The target is a PqqD family protein from Thiocapsa. Its binding site spans a set of beta strands, the loops beside them and parts of the neighboring helices, and the binder is a nanobody. All the structures and outcomes here come from computer prediction, and none has been measured in an experiment.

Target sequence: MASFKAGLTCRDLDGELIVLDAATGYIHQMNPTGALIWKLLDEGASIESIQTCISHDFDLDQEAARRDVLGFVGQLQRAGLLESMT

Starting nanobody: EVQLVESGGGLVQPGGSLRLSCAASGFTFSDYYMSWVRQAPGKGLEWIGTINTGGSTAENPSLKSLVTISRDNSKNTLYLQMNSLRAEDTATYYCAAYDGSGFITRWEDADYWGQGTTVTVSS

Predicted structure:
């Protein structure tokens, strides 16, 4: 289960996601792949389930989808937006 | 040389309206996401909104009913319409451009920034 930083406001922009971090004032923009991963994490989807969705929606093989999902999660953690994955 | 030049600022009465422009040159304007941000005296930057290459927008929820963002790619110009202005809208208004690569980008790291135009709302 993903645990995002508190105080984030999300806005959709044509399939991309704008995330406003009230505590820092930083604004993050996520491309369509990142936006989908974010939404599935927020809904409590497992990494495997997210990989399957990304593979289908973006016509990627499972290894490429896994790489994208794990890469995005790593970027969220480095940016301080994702506090835990359980 | 890349330039973003904001204009249209000035003194306005509370309840008034202003339209700001951001003229772009030196890059392919139509390939860039554009944002408006503002900075009130003594405050940090506040995001107003972002417009993608196709003209769709997202706005800060606290400002959504007061602002309209548009672009004219044939004129390389970004616009911000502001209505029902209050003293708290007094700020320097900046435009910024970002080309949209990568999974996640922080707008503070945008490729180009204008120098700003000042709006003062005072009775």
């Amino acid at each position: 289960m993903a645990s995002f930083k508190a105080g984030l406001t999300c806005r959709d922009l044509d399939g991309e996601l704008i995330v406003l971090d009230a505590a820092t004032g930083y604004i993050h923009q996520m491309n369509p792949t990142g936006a989908l991963i974010w939404k599935l994490l927020d809904e409590g989807a497992s990494i495997e389930s997210i990989q399957t969705c990304i593979s289908h929606d973006f016509d990627l093989d499972q290894e490429a989808a896994r790489r994208d999902v794990l890469g995005f999660v790593g970027q969220l953690q480095r940016a301080g937006l994702l506090e835990s994955m359980t | 040389e890349v330039q973003l030049v904001e204009s249209g600022g000035g003194l306005v009465q509370p309840g008034g309206s202003l339209r700001l422009s951001c003229a772009a040159s030196g890059f392919t304007f139509s390939d860039y996401y554009m944002s408006w941000v503002r900075q009130a005296p003594g405050k940090g930057l506040e995001w107003i909104g972002t417009i993608n290459t196709g003209g769709s927008t997202a706005e800060n929820p606290s400002l959504k009913s007061l602002v309209t963002i548009s672009r004219d790619n044939s004129k390389n110009t970004l616009y911000l319409q502001m209505n029902s202005l209050r003293a708290e809208d007094t700020a320097t208004y900046y435009c910024a451009a970002y080309d949209g690569s990568g999974f996640i980008t922080r707008w503070e790291d945008a490729d180009y920034w204008g120098q700003g135009t000042t709006v003062t709302v005072s009775s």

Residues are numbered sequentially along each chain, not by an antibody scheme. Each mutant is built on and compared with the parent sequence, meaning the best design so far.

## Mutant 1: S56->D

The predicted effect of S56->D on binding is strongly negative. In the parent, this CDR2 serine hydrogen bonds to the target's D14. Aspartate would put one negative charge beside another, so repulsion is a likely cause, though the mutant has no reliable modelled complex to check.

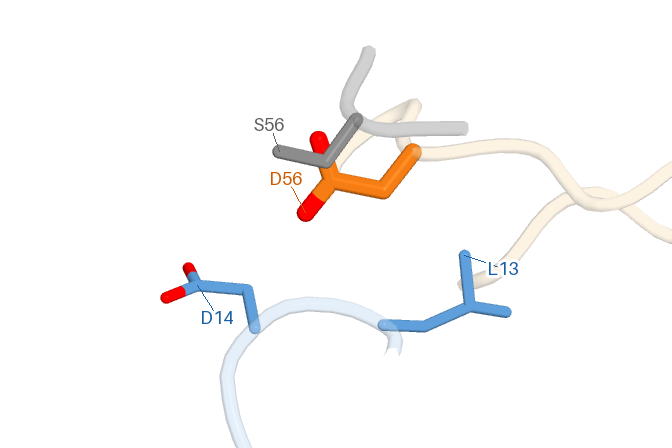
S56->D beside target L13 and D14, with the old side chain in gray, the new one in orange and target residues in blue. Throughout, dashed lines are the polar contacts of just the one model drawn; only those that persist from model to model count as bonds in the text.

## Mutant 2: A58->I

The A58->I variant is predicted to bind the target worse. The small CDR2 alanine rests against target L13. The mutant's placement is uncertain, but a branched isoleucine may be too bulky here, even with a hydrophobic partner.

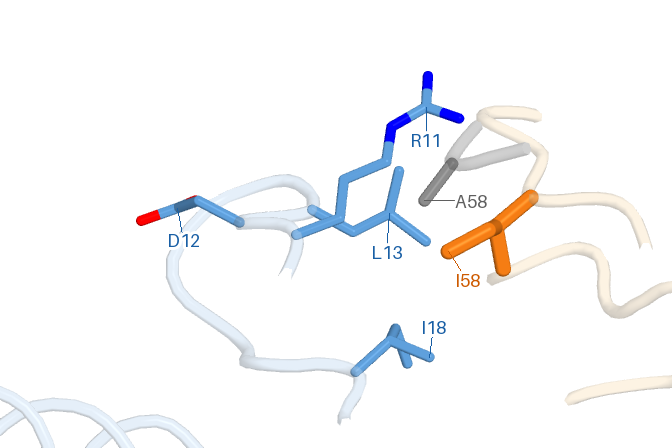
A58->I with target R11, D12, L13 and I18.

## Mutant 3: E108->R

In the prediction, the E108->R variant looks like a far worse binder than the parent sequence. This CDR3 glutamate lies against target Y26 and hydrogen bonds to the backbone of target I27. No dependable pose emerges with arginine, which reverses the charge and presumably cannot replace glutamate as a hydrogen bond acceptor.

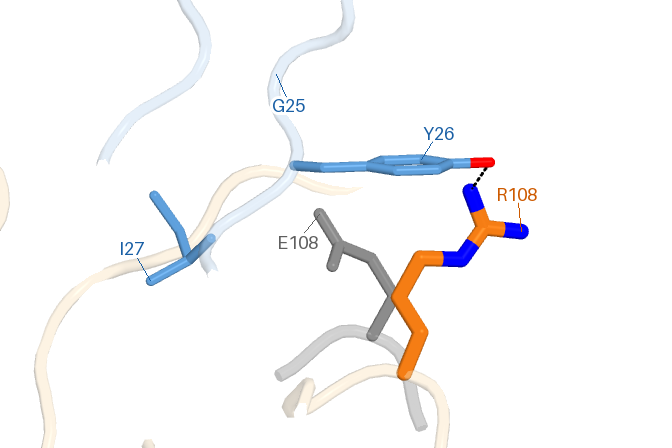
E108->R with target G25, Y26 and I27.

## Mutant 4: F103->W and W107->F

The computed effect of F103->W with W107->F on binding is negative. Both CDR3 positions keep their backbone hydrogen bonds, to target N31 and I27 respectively. The larger ring at 103 still meets target D68, F72 and Q75, but trades T33 for G71.

Phenylalanine at 107 stays against target I27 but lacks tryptophan's ring NH, and the hydrogen bond to target Q29 disappears. Binder E108 also loses its bond to the target backbone, while framework W47 gains contact with target L20. The lost bonds may explain the decline, but neither edit can be blamed alone.

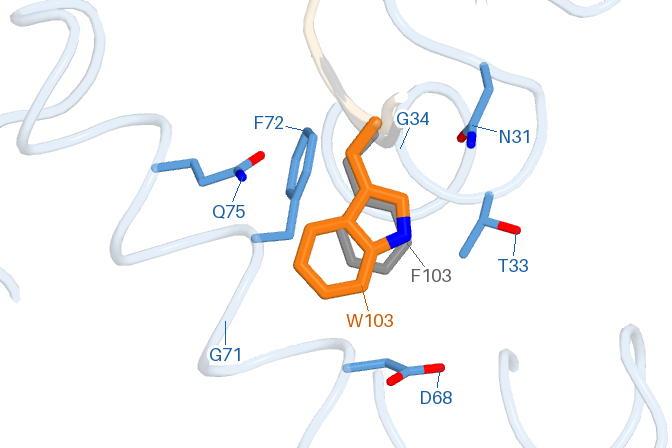
F103->W with target N31, T33, D68, G71, F72 and Q75.

## Mutant 5: I104->L and E108->F

The variant with I104->L and E108->F is expected to bind the target worse. In CDR3, I104 nestles among target H28, M30, F72 and Q75, and leucine exchanges the F72 contact for L76. Phenylalanine at 108 still touches target Y26, but its ring cannot hydrogen bond to the I27 backbone. Binder Y33 also parts from target L13, and binder R106 from target Y26. Either edit could be responsible.

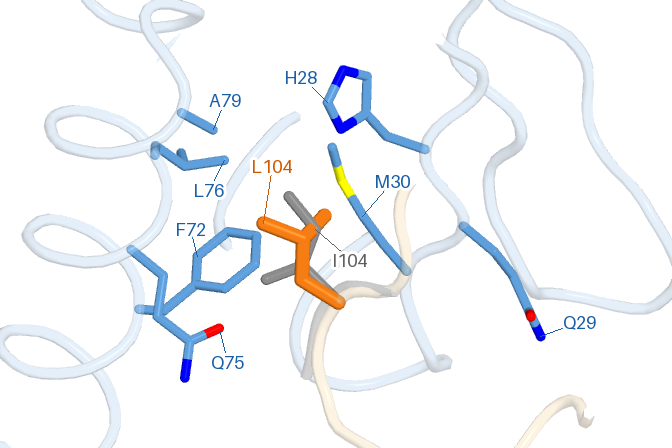
I104->L with target H28, M30, F72, Q75 and L76.

## Mutant 6: F103->P

As modelled, the F103->P variant looks like a worse binder than the parent sequence. Proline keeps the backbone bond to target N31 but gives up the ring's contacts with target T33, D68, F72 and Q75. Binder G102 and E108 lose their hydrogen bonds too, and R106 leaves target Y26, suggesting that proline both removes packing and distorts CDR3.

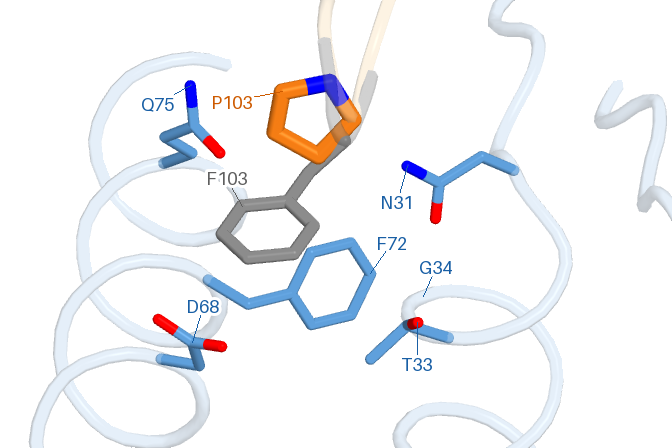
F103->P with target N31, T33, D68, F72 and Q75.

## Mutant 7: I104->S and E108->T

Together, I104->S and E108->T have a strongly negative effect on predicted binding. The complex is too uncertain to read contacts from. Serine would leave the space by target M30 and F72 poorly filled, and threonine may be too short to reach the backbone of target I27, but their contributions cannot be separated.

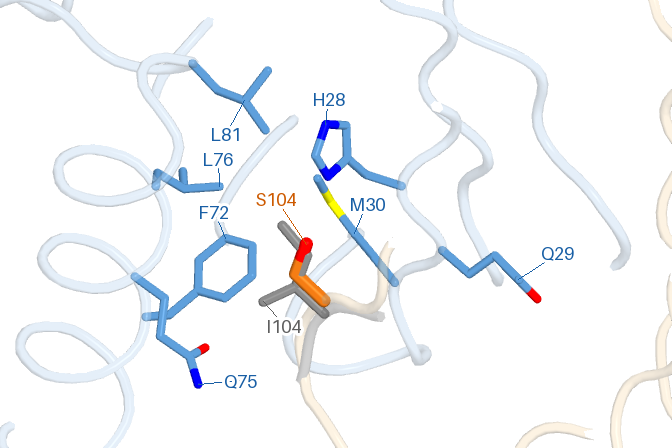
I104->S with target H28, M30, F72, Q75 and L76.

## Mutant 8: F103->N

The F103->N variant is predicted to bind the target worse. A small polar amide replaces the ring that lay against the target's helices, and the nanobody can no longer be placed with confidence. Alongside the proline result, this suggests that the surface around target T33 and F72 prefers a sizeable nonpolar partner.

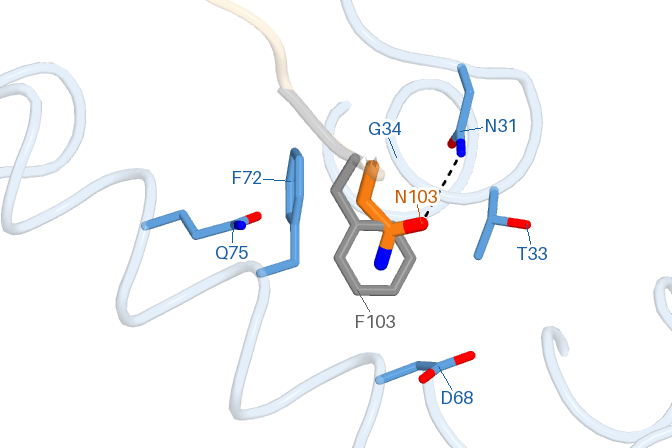
F103->N with target N31, T33, D68, F72 and Q75.

## Mutant 9: I104->N

The I104->N variant looks, by computation, like a much worse binder than the parent sequence. Asparagine is close to isoleucine in size, but burying an amide against target M30 and F72 would cost it hydrogen bonds with water. That is a plausible reading, although there is no trustworthy pose to confirm it.

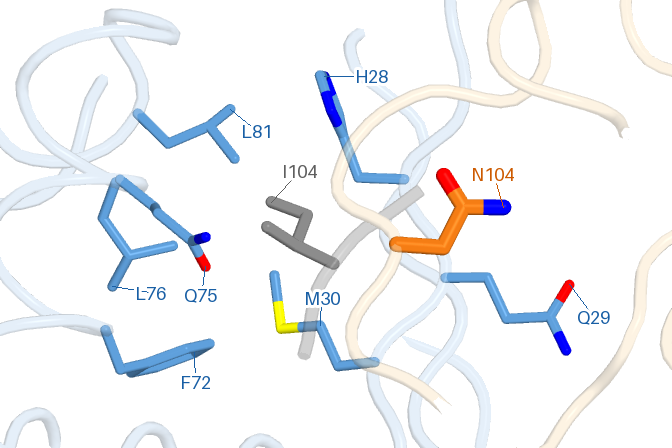
I104->N with target H28, M30, F72, Q75 and L76.

## Mutant 10: W107->E

The modelled effect of W107->E on binding is negative. Tryptophan pairs its backbone with target I27, leans on that residue and hydrogen bonds to target Q29. Glutamate keeps none of this and touches only target Y26. Binder R106 also loses target Y26, and E108 its bond to target I27, so the large ring probably helps align this stretch of CDR3 with the target strand.

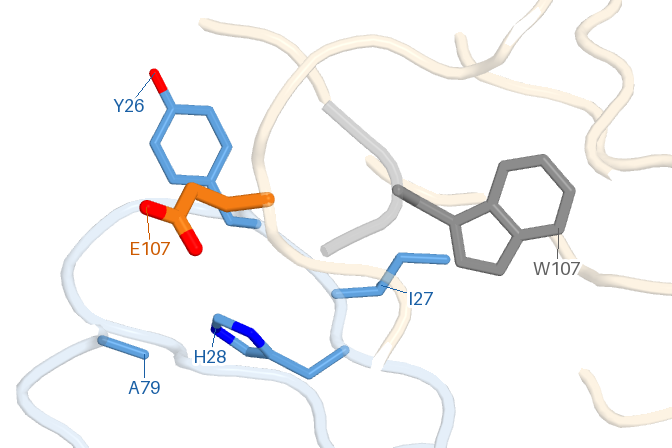
W107->E, with the old binder laid onto the new pose, beside target Y26, I27, H28 and A79.

## Mutant 11: G102->D

The G102->D variant is expected to bind the target better, and it becomes the parent sequence. This CDR3 position makes the same backbone hydrogen bond to target N31 before and after, so its own contacts do not explain the gain.

Elsewhere, binder R106 gains a hydrogen bond to target Y26 and W47 reaches target L20, while binder Y33 loses contact with target Q29. Aspartate is less flexible than glycine and may steady the loop.

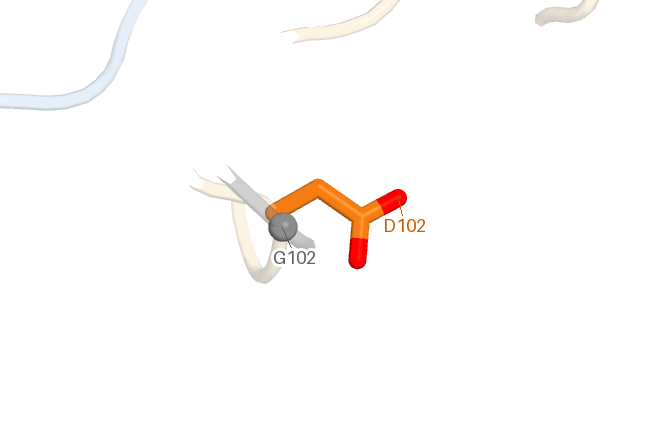
G102->D, with no target residue close enough to be drawn.

## Mutant 12: E108->Y

In the prediction, the E108->Y variant looks like a far worse binder than the new parent sequence. It yields no convincing bound structure. Tyrosine could in principle stack with target Y26, but its rigid ring is probably ill shaped to reproduce glutamate's hydrogen bond to the backbone of target I27.

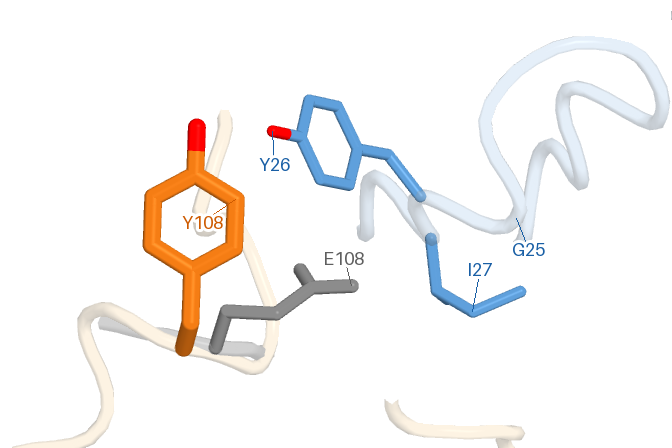
E108->Y with target G25, Y26 and I27.

## Mutant 13: S101->R and E108->Q

The predicted effect of S101->R with E108->Q on binding is positive, and both edits join G102->D in the parent sequence. CDR3 position 101 only grazes target N31, whether it holds serine or arginine. Glutamine at 108 keeps the contact with target Y26 and the bond to the I27 backbone, and adds a bond to the backbone of target G25. Binder Y98 loses its contact with target Q29.

An amide can both accept and donate hydrogen bonds, which suits an exposed stretch of backbone. That makes Q108 a plausible source of the gain, but neither edit is tested alone.

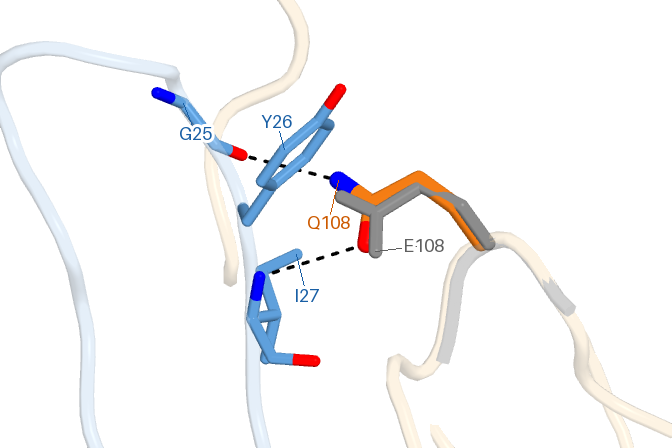
E108->Q with target G25, Y26 and I27.

## Mutant 14: Y33->N

The Y33->N variant is computed to bind the target better, and the edit is carried forward. In the parent, this CDR1 tyrosine touches target L13, E16 and Q29 and hydrogen bonds to E16. Asparagine merely brushes E16 and Q29. The contacts do not explain the improvement, though the ring may have been crowding the interface.

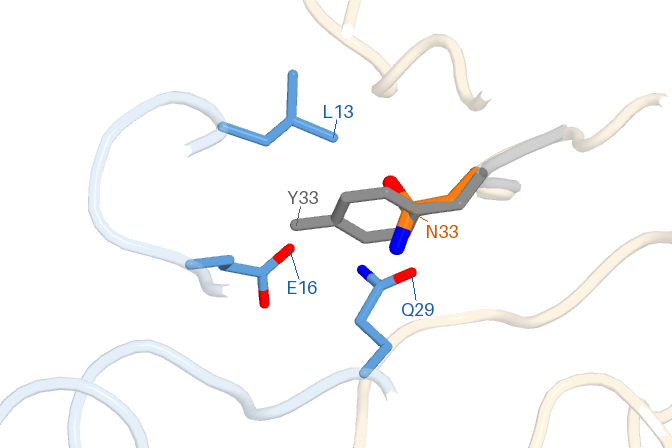
Y33->N with target L13, E16 and Q29.

## Mutant 15: R106->F

As modelled, the R106->F variant looks like a much worse binder than the parent sequence. This CDR3 arginine lies along target Y26 and H28 and hydrogen bonds to Y26. Phenylalanine keeps H28 but leaves Y26 for target Q75 and A79.

Other contacts shift as well: binder I104 loses target Q75, for example, while W107 gains target Y26. The new packing apparently cannot make up for arginine's mix of reach and hydrogen bonding.

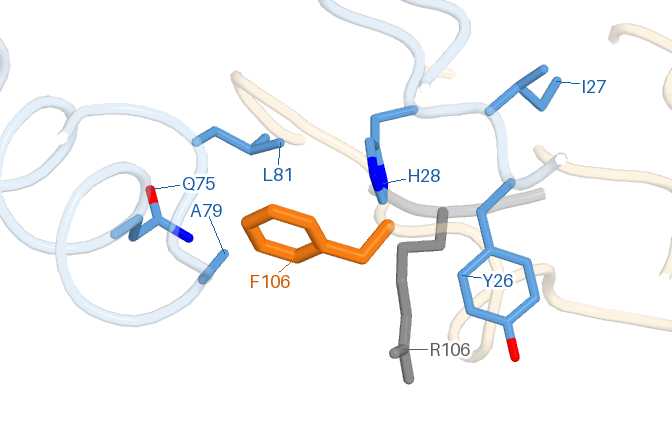
R106->F with target Y26, H28, Q75 and A79.

## Mutant 16: R106->H

The computed effect of R106->H on binding is strongly negative. Histidine touches and hydrogen bonds to target H28 but loses Y26 entirely. Binder W47 also loses target R11 and I18, and contacts around target L13 rearrange. Both replacements at 106 keep H28 and give up Y26, which points to that target tyrosine as arginine's important partner.

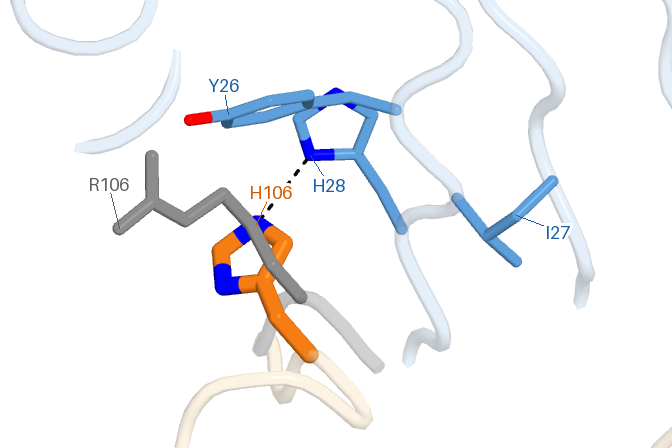
R106->H with target Y26, I27 and H28.

## The final design

The best design is mutant 14, which carries Y33->N, S101->R, G102->D and E108->Q. It is predicted to bind far better than the starting nanobody, and its interface is modelled with confidence.

Final sequence: EVQLVESGGGLVQPGGSLRLSCAASGFTFSDYNMSWVRQAPGKGLEWIGTINTGGSTAENPSLKSLVTISRDNSKNTLYLQMNSLRAEDTATYYCAAYDGRDFITRWQDADYWGQGTTVTVSS

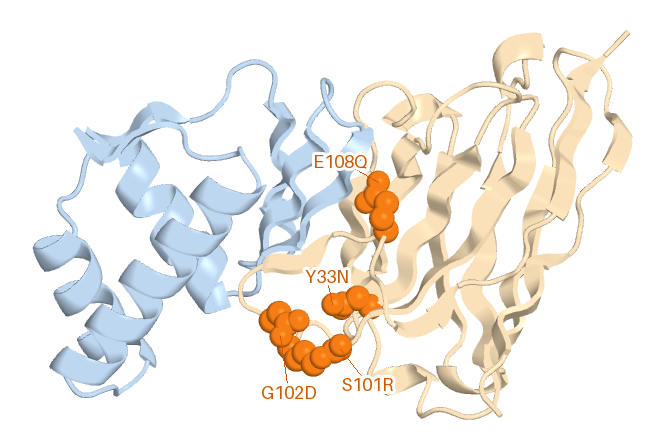
The whole final complex, with the target in pale blue, the binder in pale orange and the side chains that differ from the start as orange spheres.

## What this target wants from a binder

The predictions favor a CDR3 that runs along the target's strand, with the backbones of F103, T105 and W107 bonded to target N31, Q29 and I27. Its preferred side chains are phenylalanine at 103 and isoleucine at 104 against the patch around target F72, arginine at 106 reaching target Y26, and tryptophan at 107 covering target I27 while bonding to Q29. Position 108 appears to need a side chain that hydrogen bonds to the target backbone, as glutamate does and as glutamine, tested only alongside R101, does more extensively.

Around this core, framework W47 and P61 rest on the target's strands, while CDR2 meets target L13 and D14, with small A58 and uncharged S56 preferred. The predictions also favor aspartate over glycine at 102 and asparagine over tyrosine at 33, though neither adds a direct contact. They disfavor a negative charge at 56, extra bulk at 58, proline or asparagine at 103, polar residues at 104, shorter ring side chains at 106, glutamate at 107, and arginine or an aromatic ring at 108.